Target, a bacterial HTH hxlR-type domain-containing protein: MPGRPVRGSDTGRPLMAALDLFGRRWVLRIVWELRDGPVGFRALQQRCDNMSSSVLRQRLTELLEARIVTQQPDTTYTLSELGHEAHQALRPLADWSEKWSQP

Starting nanobody, numbered sequentially along its chain: QVQLVESGGGLVQAGDSLRLSCAASGRTSSLIYMGWFRQAPGKERERVASILTGSGRTDYADSVKGRFTISRDNAKRTLYLQMNTLKPEDTAVYYCAATDDDQEFYWGQGTQVTVSS

In silico complex, binder last:
């Protein structure tokens, strides 16, 4: 969350907080897999290469706390409004990284 | 706290249209998600349609795409489900549901929709 200490900033500047969150293992993959609507826990686990249940729960908790993900009353997960905005904001970086990876 | 009350259910014939309403009261400005769910006898509850309260982004189950439309009247705090071209397999109890900004869930009591051949 913005305002808390994160890597490279004692005051927790918002960009550094976002980079710290999105740099955690599986976080960007989870956001990607939720882009097209709600997904249940087990289906999301399968889409994310069968990551361990404990890791997935931890990442979902972090994403819920950051308001990137929300849980629907049927307990499925979906991107929040901020989550959709974050997904869109990250797309240019993802596109650039593919160019960067070319020989 | 939020209370949700559905109305508009009933008995109709296949091919008919029906509009469900869900009146929300209480701390409704905290809602970030609203949706319609349904449960047919002997089946699990399934999502029908949902809407994000800020952007208005909607999502639909494949079985109702093109036939059902979710909408919301923020001034009156009412969620709607317009159901066109109804089929017997649409017969179910329909529930209004919501999630607030603290991730608390709210459910209505349900309204019966019955579609006869």
């Amino acid at each position: 969350m913005p305002g808390r200490p994160v890597r490279g900033s004692d005051t927790g500047r918002p960009l550094m907080a976002a980079l710290d969150l999105f740099g955690r293992r599986w976080v960007l993959r989870i956001v990607w897999e939720l882009r097209d609507g709600p997904v249940g826990f087990r289906a999301l686990q399968q889409r994310c290469d069968n990551m361990s249940s404990s890791v997935l729960r931890q990442r979902l908790t972090e994403l819920l706390e950051a308001r990137i993900v929300t849980q629907q009353p049927d307990t499925t997960y979906t991107l929040s409004e901020l989550g959709h905005e974050a997904h869109q904001a990250l797309r240019p970086l993802a596109d650039w990284s593919e160019k960067w990876s070319q020989p | 706290q939020v209370q949700l009350v559905e109305s508009g259910g009933g008995l109709v014939q296949a091919g008919d249209s029906l509009r469900l309403s869900c009146a929300a009261s209480g701390r409704t400005s905290s809602l970030i998600y609203m949706g319609w769910f349904r449960q047919a006898p002997g089946k699990e509850r399934e999502r029908v349609a949902s809407i994000l309260t800020g952007s208005g982004r909607t999502d639909y189950a494949d079985s109702v795409k093109g036939r059902f439309t979710i909408s919301r009247d923020n001034a009156k705090r009412t969620l709607y489900l317009q159901m066109n071209t109804l089929k017997p397999e649409d017969t179910a109890v329909y529930y209004c549901a919501a999630t607030d900004d603290d991730q608390e869930f709210y459910w209505g009591q349900g309204t019966q929709v019955t579609v006869s051949s």

All structures and binding effects described here are computed, not measured.

## Variant 1: R57P

Arg57, in the binder's CDR2, rests against target His84. What is R57P likely to do to binding?

Prediction: Likely diminish it greatly compared with the starting design, which remains the reference. No reliable binding pose emerges. Proline removes the long side chain and restricts the backbone, and either could be responsible.

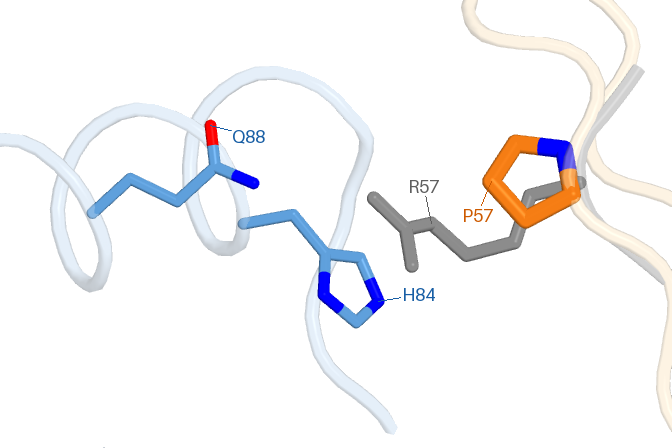
R57P overlaid on the reference pose near target His84 and Gln88, with the old side chain gray, the new one orange and target residues blue. In every panel, a dashed line is a polar contact in that particular model; the description keeps to bonds found in a majority of the models.

## Variant 2: F105W

Phe105, in CDR3, lies against target Gln71, Gln72 and Pro73. Does F105W lose or gain affinity relative to the reference?

Prediction: It loses a great deal. The binder can no longer be placed with confidence, perhaps because tryptophan's double ring is too bulky for this spot.

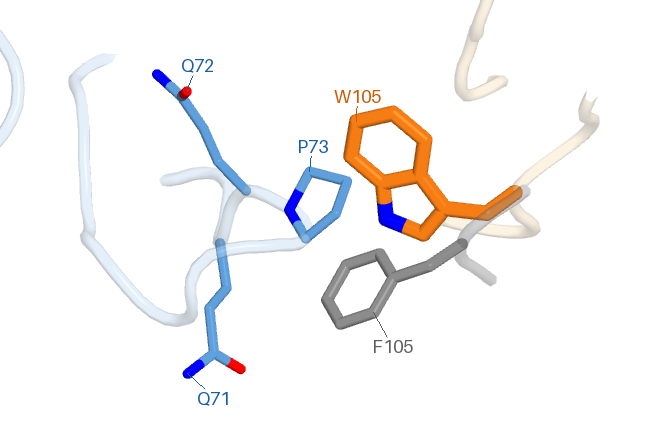
F105W beside target Gln71, Gln72 and Pro73.

## Variant 3: G54R

The backbone of CDR2's Gly54 hydrogen-bonds to target Glu81. Would G54R hurt the binder's grip?

Prediction: No, binding should hold steady. Arg54 keeps the bond and leans on Glu81, which also bonds to the backbone of binder Thr53. These added contacts bring no clear benefit, and the reference stays.

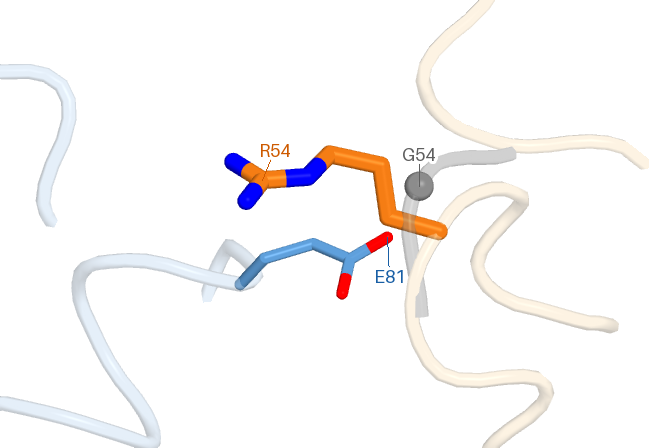
G54R beside target Glu81.

## Variant 4: R57S

Serine replaces binder Arg57, which contacts target His84. What is R57S likely to do to binding?

Prediction: Likely diminish it sharply. The bound arrangement becomes uncertain. Serine lacks proline's backbone constraints, so losing arginine's side chain is the simplest explanation for both results.

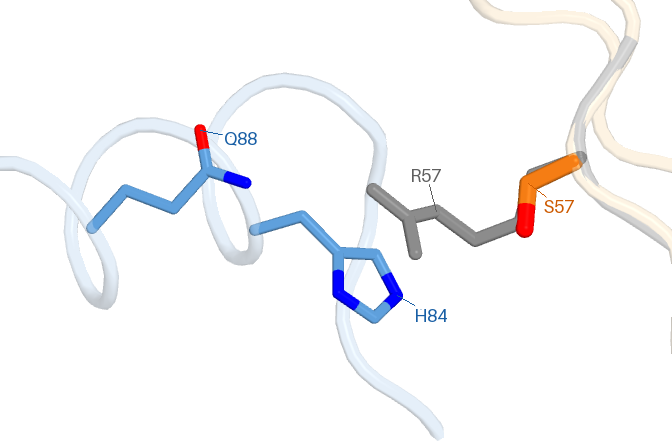
R57S overlaid on the reference pose near target His84 and Gln88.

## Variant 5: Y33T

Tyr33, in CDR1, sits against target Gln72 and Pro73 and hydrogen-bonds to that glutamine. Does Y33T lose or gain affinity?

Prediction: It gains affinity and becomes the reference. Thr33 only grazes target Thr70, but binder Ile32 now settles against that residue, and binder Ser50 hydrogen-bonds to target Gln72. Removing the large ring may let these neighbours fit better.

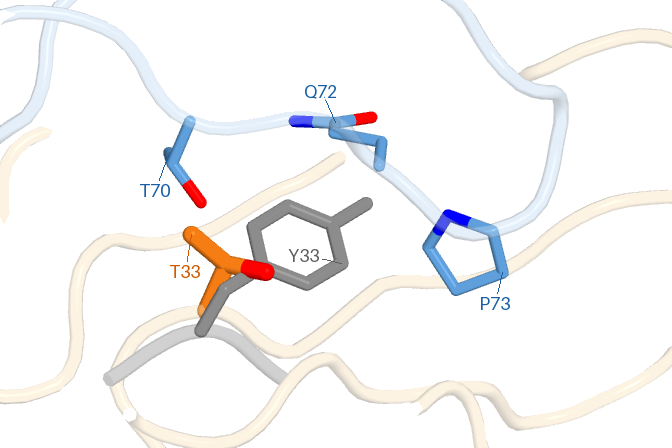
Y33T with target Thr70, Gln72 and Pro73.

## Variant 6: Y106L

Tyr106, in CDR3, makes only glancing contact with target Pro73. Would Y106L hurt the binder's grip?

Prediction: Yes, it would weaken binding severely, leaving no dependable pose. So faint a contact cannot explain this; the tyrosine may instead support the shape of CDR3.

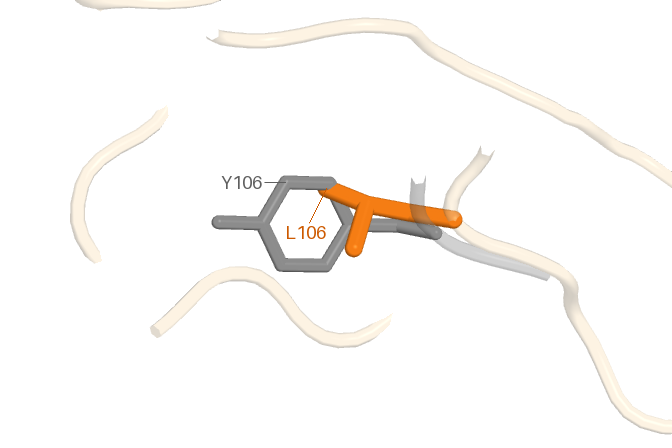
Y106L overlaid on the reference pose, with no target residue near enough to draw.

## Variant 7: A98M

Ala98, also in CDR3, just brushes target Pro73. What is A98M likely to do to binding?

Prediction: Likely nothing, and the swap is not kept. Methionine makes the same marginal contact, suggesting that its extra length lies away from the target.

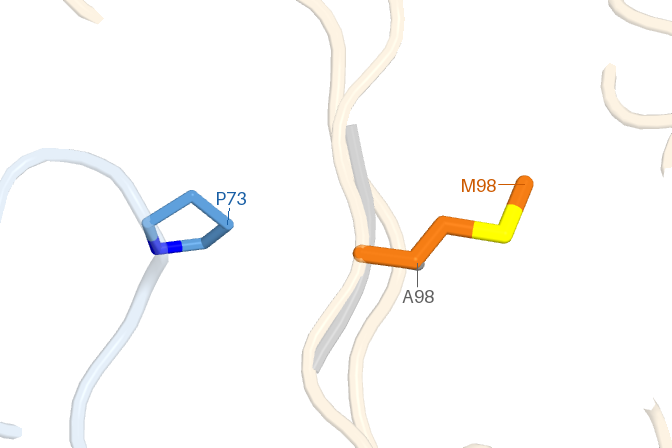
A98M near target Pro73.

## Variant 8: D59G

In the reference, CDR2's Asp59 rests on target Pro38. Does D59G lose or gain affinity?

Prediction: It loses affinity. Gly59 has no consistent contact with the target, so a side chain seems necessary to reach this target loop.

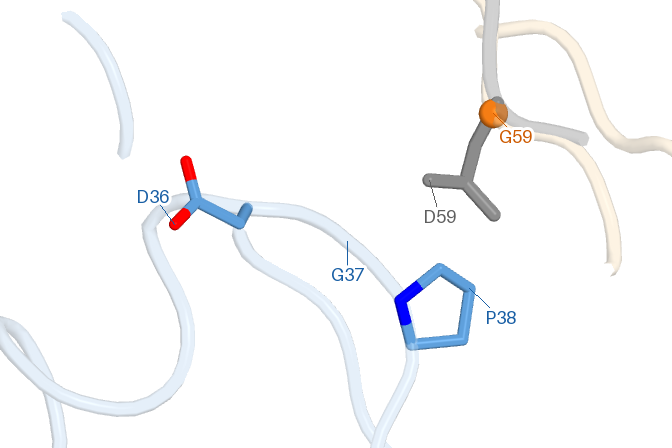
D59G with target Asp36, Gly37 and Pro38.

## Variant 9: R57W/A97E

Binder Arg57 meets target His84, while Ala97 in CDR3 sits against target Pro73. Would R57W/A97E hurt the binder's grip?

Prediction: Yes, it would weaken binding greatly. No convincing complex emerges. The arginine may again be missed, or charged glutamate may fit poorly against the nonpolar proline ring. Neither swap is tested alone.

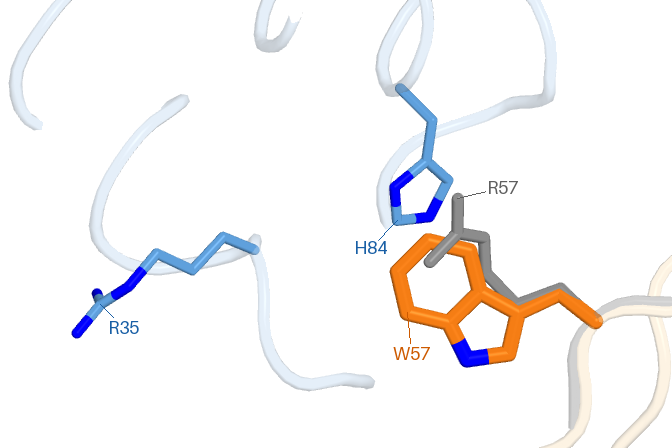
R57W overlaid on the reference pose near target Arg35 and His84.

## Variant 10: S50N

Ser50, in CDR2, hydrogen-bonds to target Gln72. What is S50N likely to do to binding?

Prediction: Likely enhance it, so S50N joins Y33T in the reference. Asn50 nestles against Gln72, though without the hydrogen bond in this model. Its somewhat larger polar side chain may fill the space better.

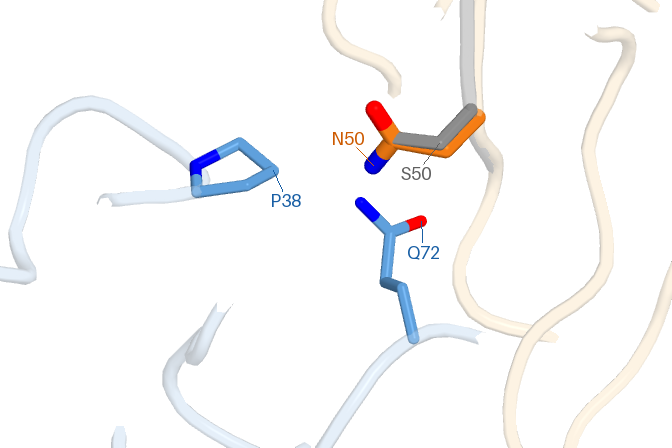
S50N with target Pro38 and Gln72.

## Variant 11: N50S/F105W

Binder Asn50 touches target Gln72, and binder Phe105 spans target Gln71 to Pro73. Does N50S/F105W lose or gain affinity?

Prediction: It loses heavily, and the binder's placement is unresolved. Restoring serine undoes a predicted gain, but tryptophan is probably the larger problem, given its effect alone in variant 2.

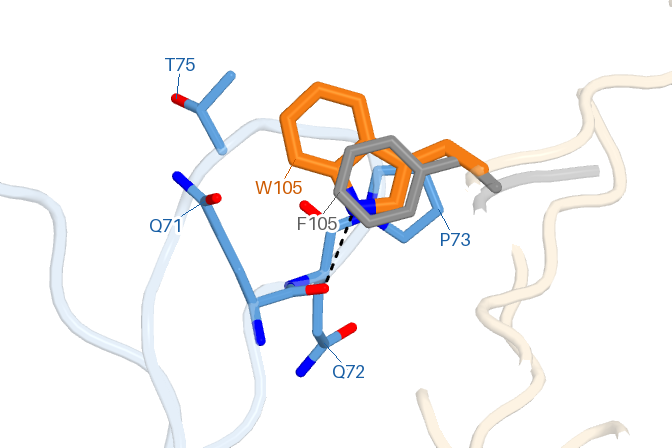
F105W with target Gln71, Gln72, Pro73 and Thr75.

## Variant 12: F105H

Histidine replaces binder Phe105, whose ring covers target Gln71, Gln72 and Pro73. Would F105H hurt the binder's grip?

Prediction: Yes, it would weaken binding. His105 still meets Gln72 and Pro73 but not Gln71, whose backbone also loses its hydrogen bond to binder Thr99. A smaller, more polar ring seems to cover this stretch less well.

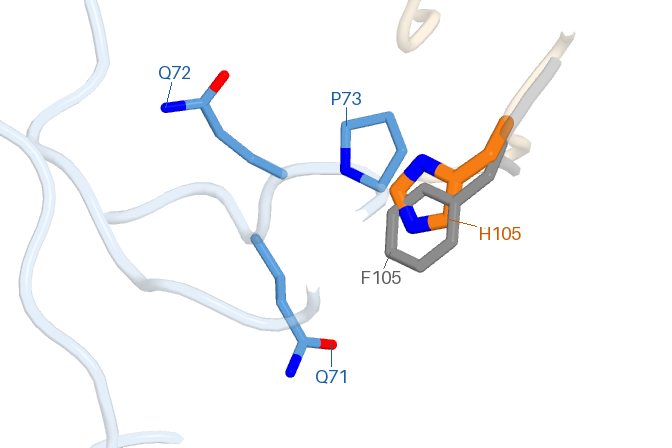
F105H beside target Gln71, Gln72 and Pro73.

## Variant 13: D59W

Binder Asp59 lies against target Pro38. What is D59W likely to do to binding?

Prediction: Likely very little, so the reference keeps aspartate. Trp59 covers target Gly37 and Pro38, while framework Arg47 reaches target Thr76 and forms a salt bridge with target Asp74. The contacts do not explain why this broader interface brings no predicted gain.

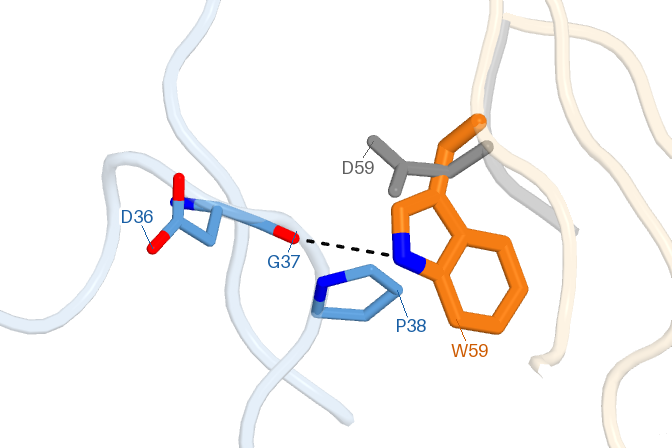
D59W with target Asp36, Gly37 and Pro38.

## Variant 14: F105A

Alanine removes the ring that binder Phe105 lays across target Gln71, Gln72 and Pro73. Does F105A lose or gain affinity?

Prediction: It loses affinity. Ala105 reaches only Pro73, and a new contact between binder Asn50 and target Pro38 apparently cannot compensate. A methyl group is probably too small to cover the target strand.

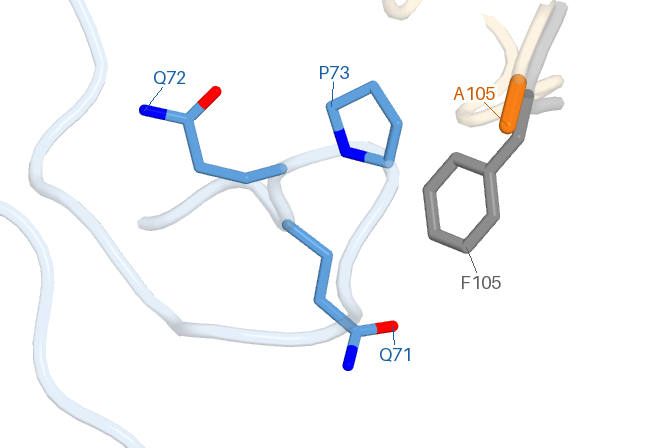
F105A beside target Gln71, Gln72 and Pro73.

## Variant 15: N50Y/Q103I

Binder Asn50 contacts target Gln72. In CDR3, Gln103 touches target Leu64 and Thr70 and hydrogen-bonds to Thr70 and the backbone of target Gln71. Would N50Y/Q103I hurt the binder's grip?

Prediction: Yes, it would weaken binding. Tyr50 meets target Pro38 and Gln72 and hydrogen-bonds to target Thr78, but binder Asp59 loses touch with Pro38. Ile103 merely skims Thr70 and Gln71. Either the lost glutamine bonds or crowding by tyrosine could be responsible.

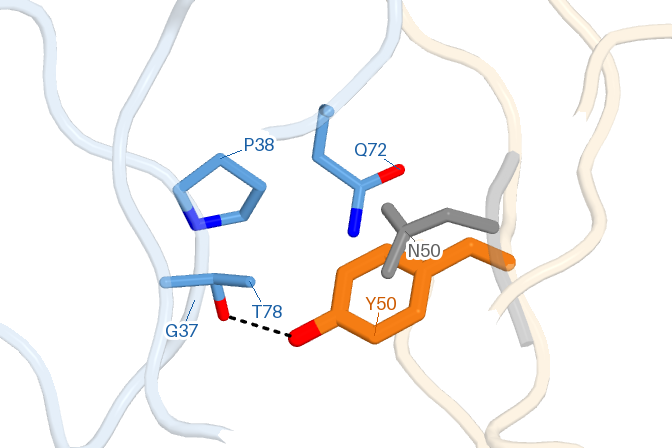
N50Y with target Gly37, Pro38, Gln72 and Thr78.

## Variant 16: T33L/D59W

Binder Thr33 hardly reaches target Thr70, and binder Asp59 rests on target Pro38. What is T33L/D59W likely to do to binding?

Prediction: Likely enhance it, and both swaps enter the reference. Leu33 and framework Phe37 now press on target Gln72, while binder Ile32 and Asn50 stop packing against target Thr70 and Gln72, respectively. Trp59 covers target Gly37 and Pro38 and hydrogen-bonds to the backbone of target Asp36. The salt bridge between binder Arg47 and target Asp74 reappears.

Since D59W alone changes little, the predicted gain seems to need Leu33, by itself or together with Trp59. Leucine may offer more reach than threonine without tyrosine's bulk.

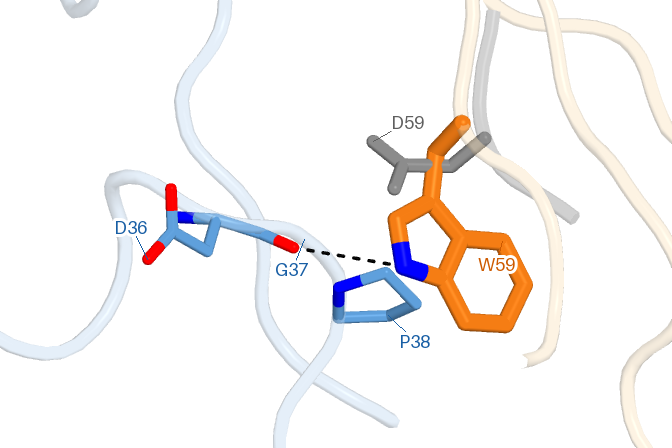
D59W beside target Asp36, Gly37 and Pro38.

## What this target wants

The best design carries Y33L/S50N/D59W relative to the start and is predicted to bind far better.

Its sequence: QVQLVESGGGLVQAGDSLRLSCAASGRTSSLILMGWFRQAPGKERERVANILTGSGRTWYADSVKGRFTISRDNAKRTLYLQMNTLKPEDTAVYYCAATDDDQEFYWGQGTQVTVSS

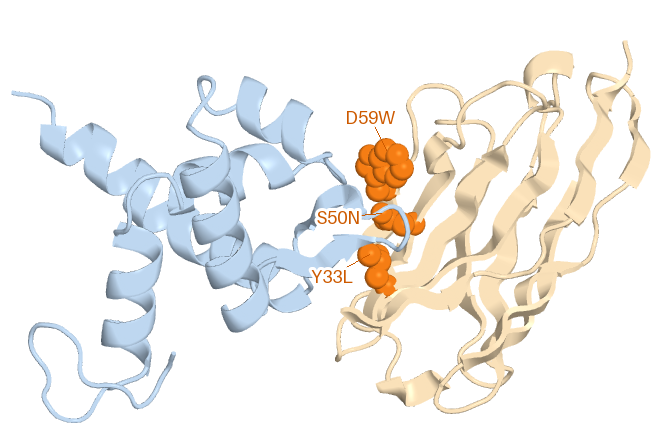
The whole final complex, with the target pale blue, the binder pale orange and side chains that differ from the start as orange spheres.

The predictions favor a binder that closely covers target Thr70 to Pro73. Phenylalanine suits binder position 105 better than tryptophan, histidine or alanine, and binder Phe37, Ala97 and Trp107 join it around target Pro73. The binder's polar Thr99 and Gln103 supply hydrogen bonds along this stretch. Beside target Gln72, medium-sized side chains are favored: binder Leu33 for packing and Asn50, which hydrogen-bonds to it in the final model.

On the target helix, the models favor keeping binder Arg57 against target His84, with binder Leu52, Gly54 and Ser55 gathered around target Glu81. Binder position 59 needs a side chain that reaches target Pro38, and tryptophan is favored there when paired with Leu33.

The predictions argue against replacing binder Arg57 or Phe105, putting glycine at 59, or combining N50Y with Q103I. They also favor keeping binder Tyr106 over leucine, even though it scarcely meets the target.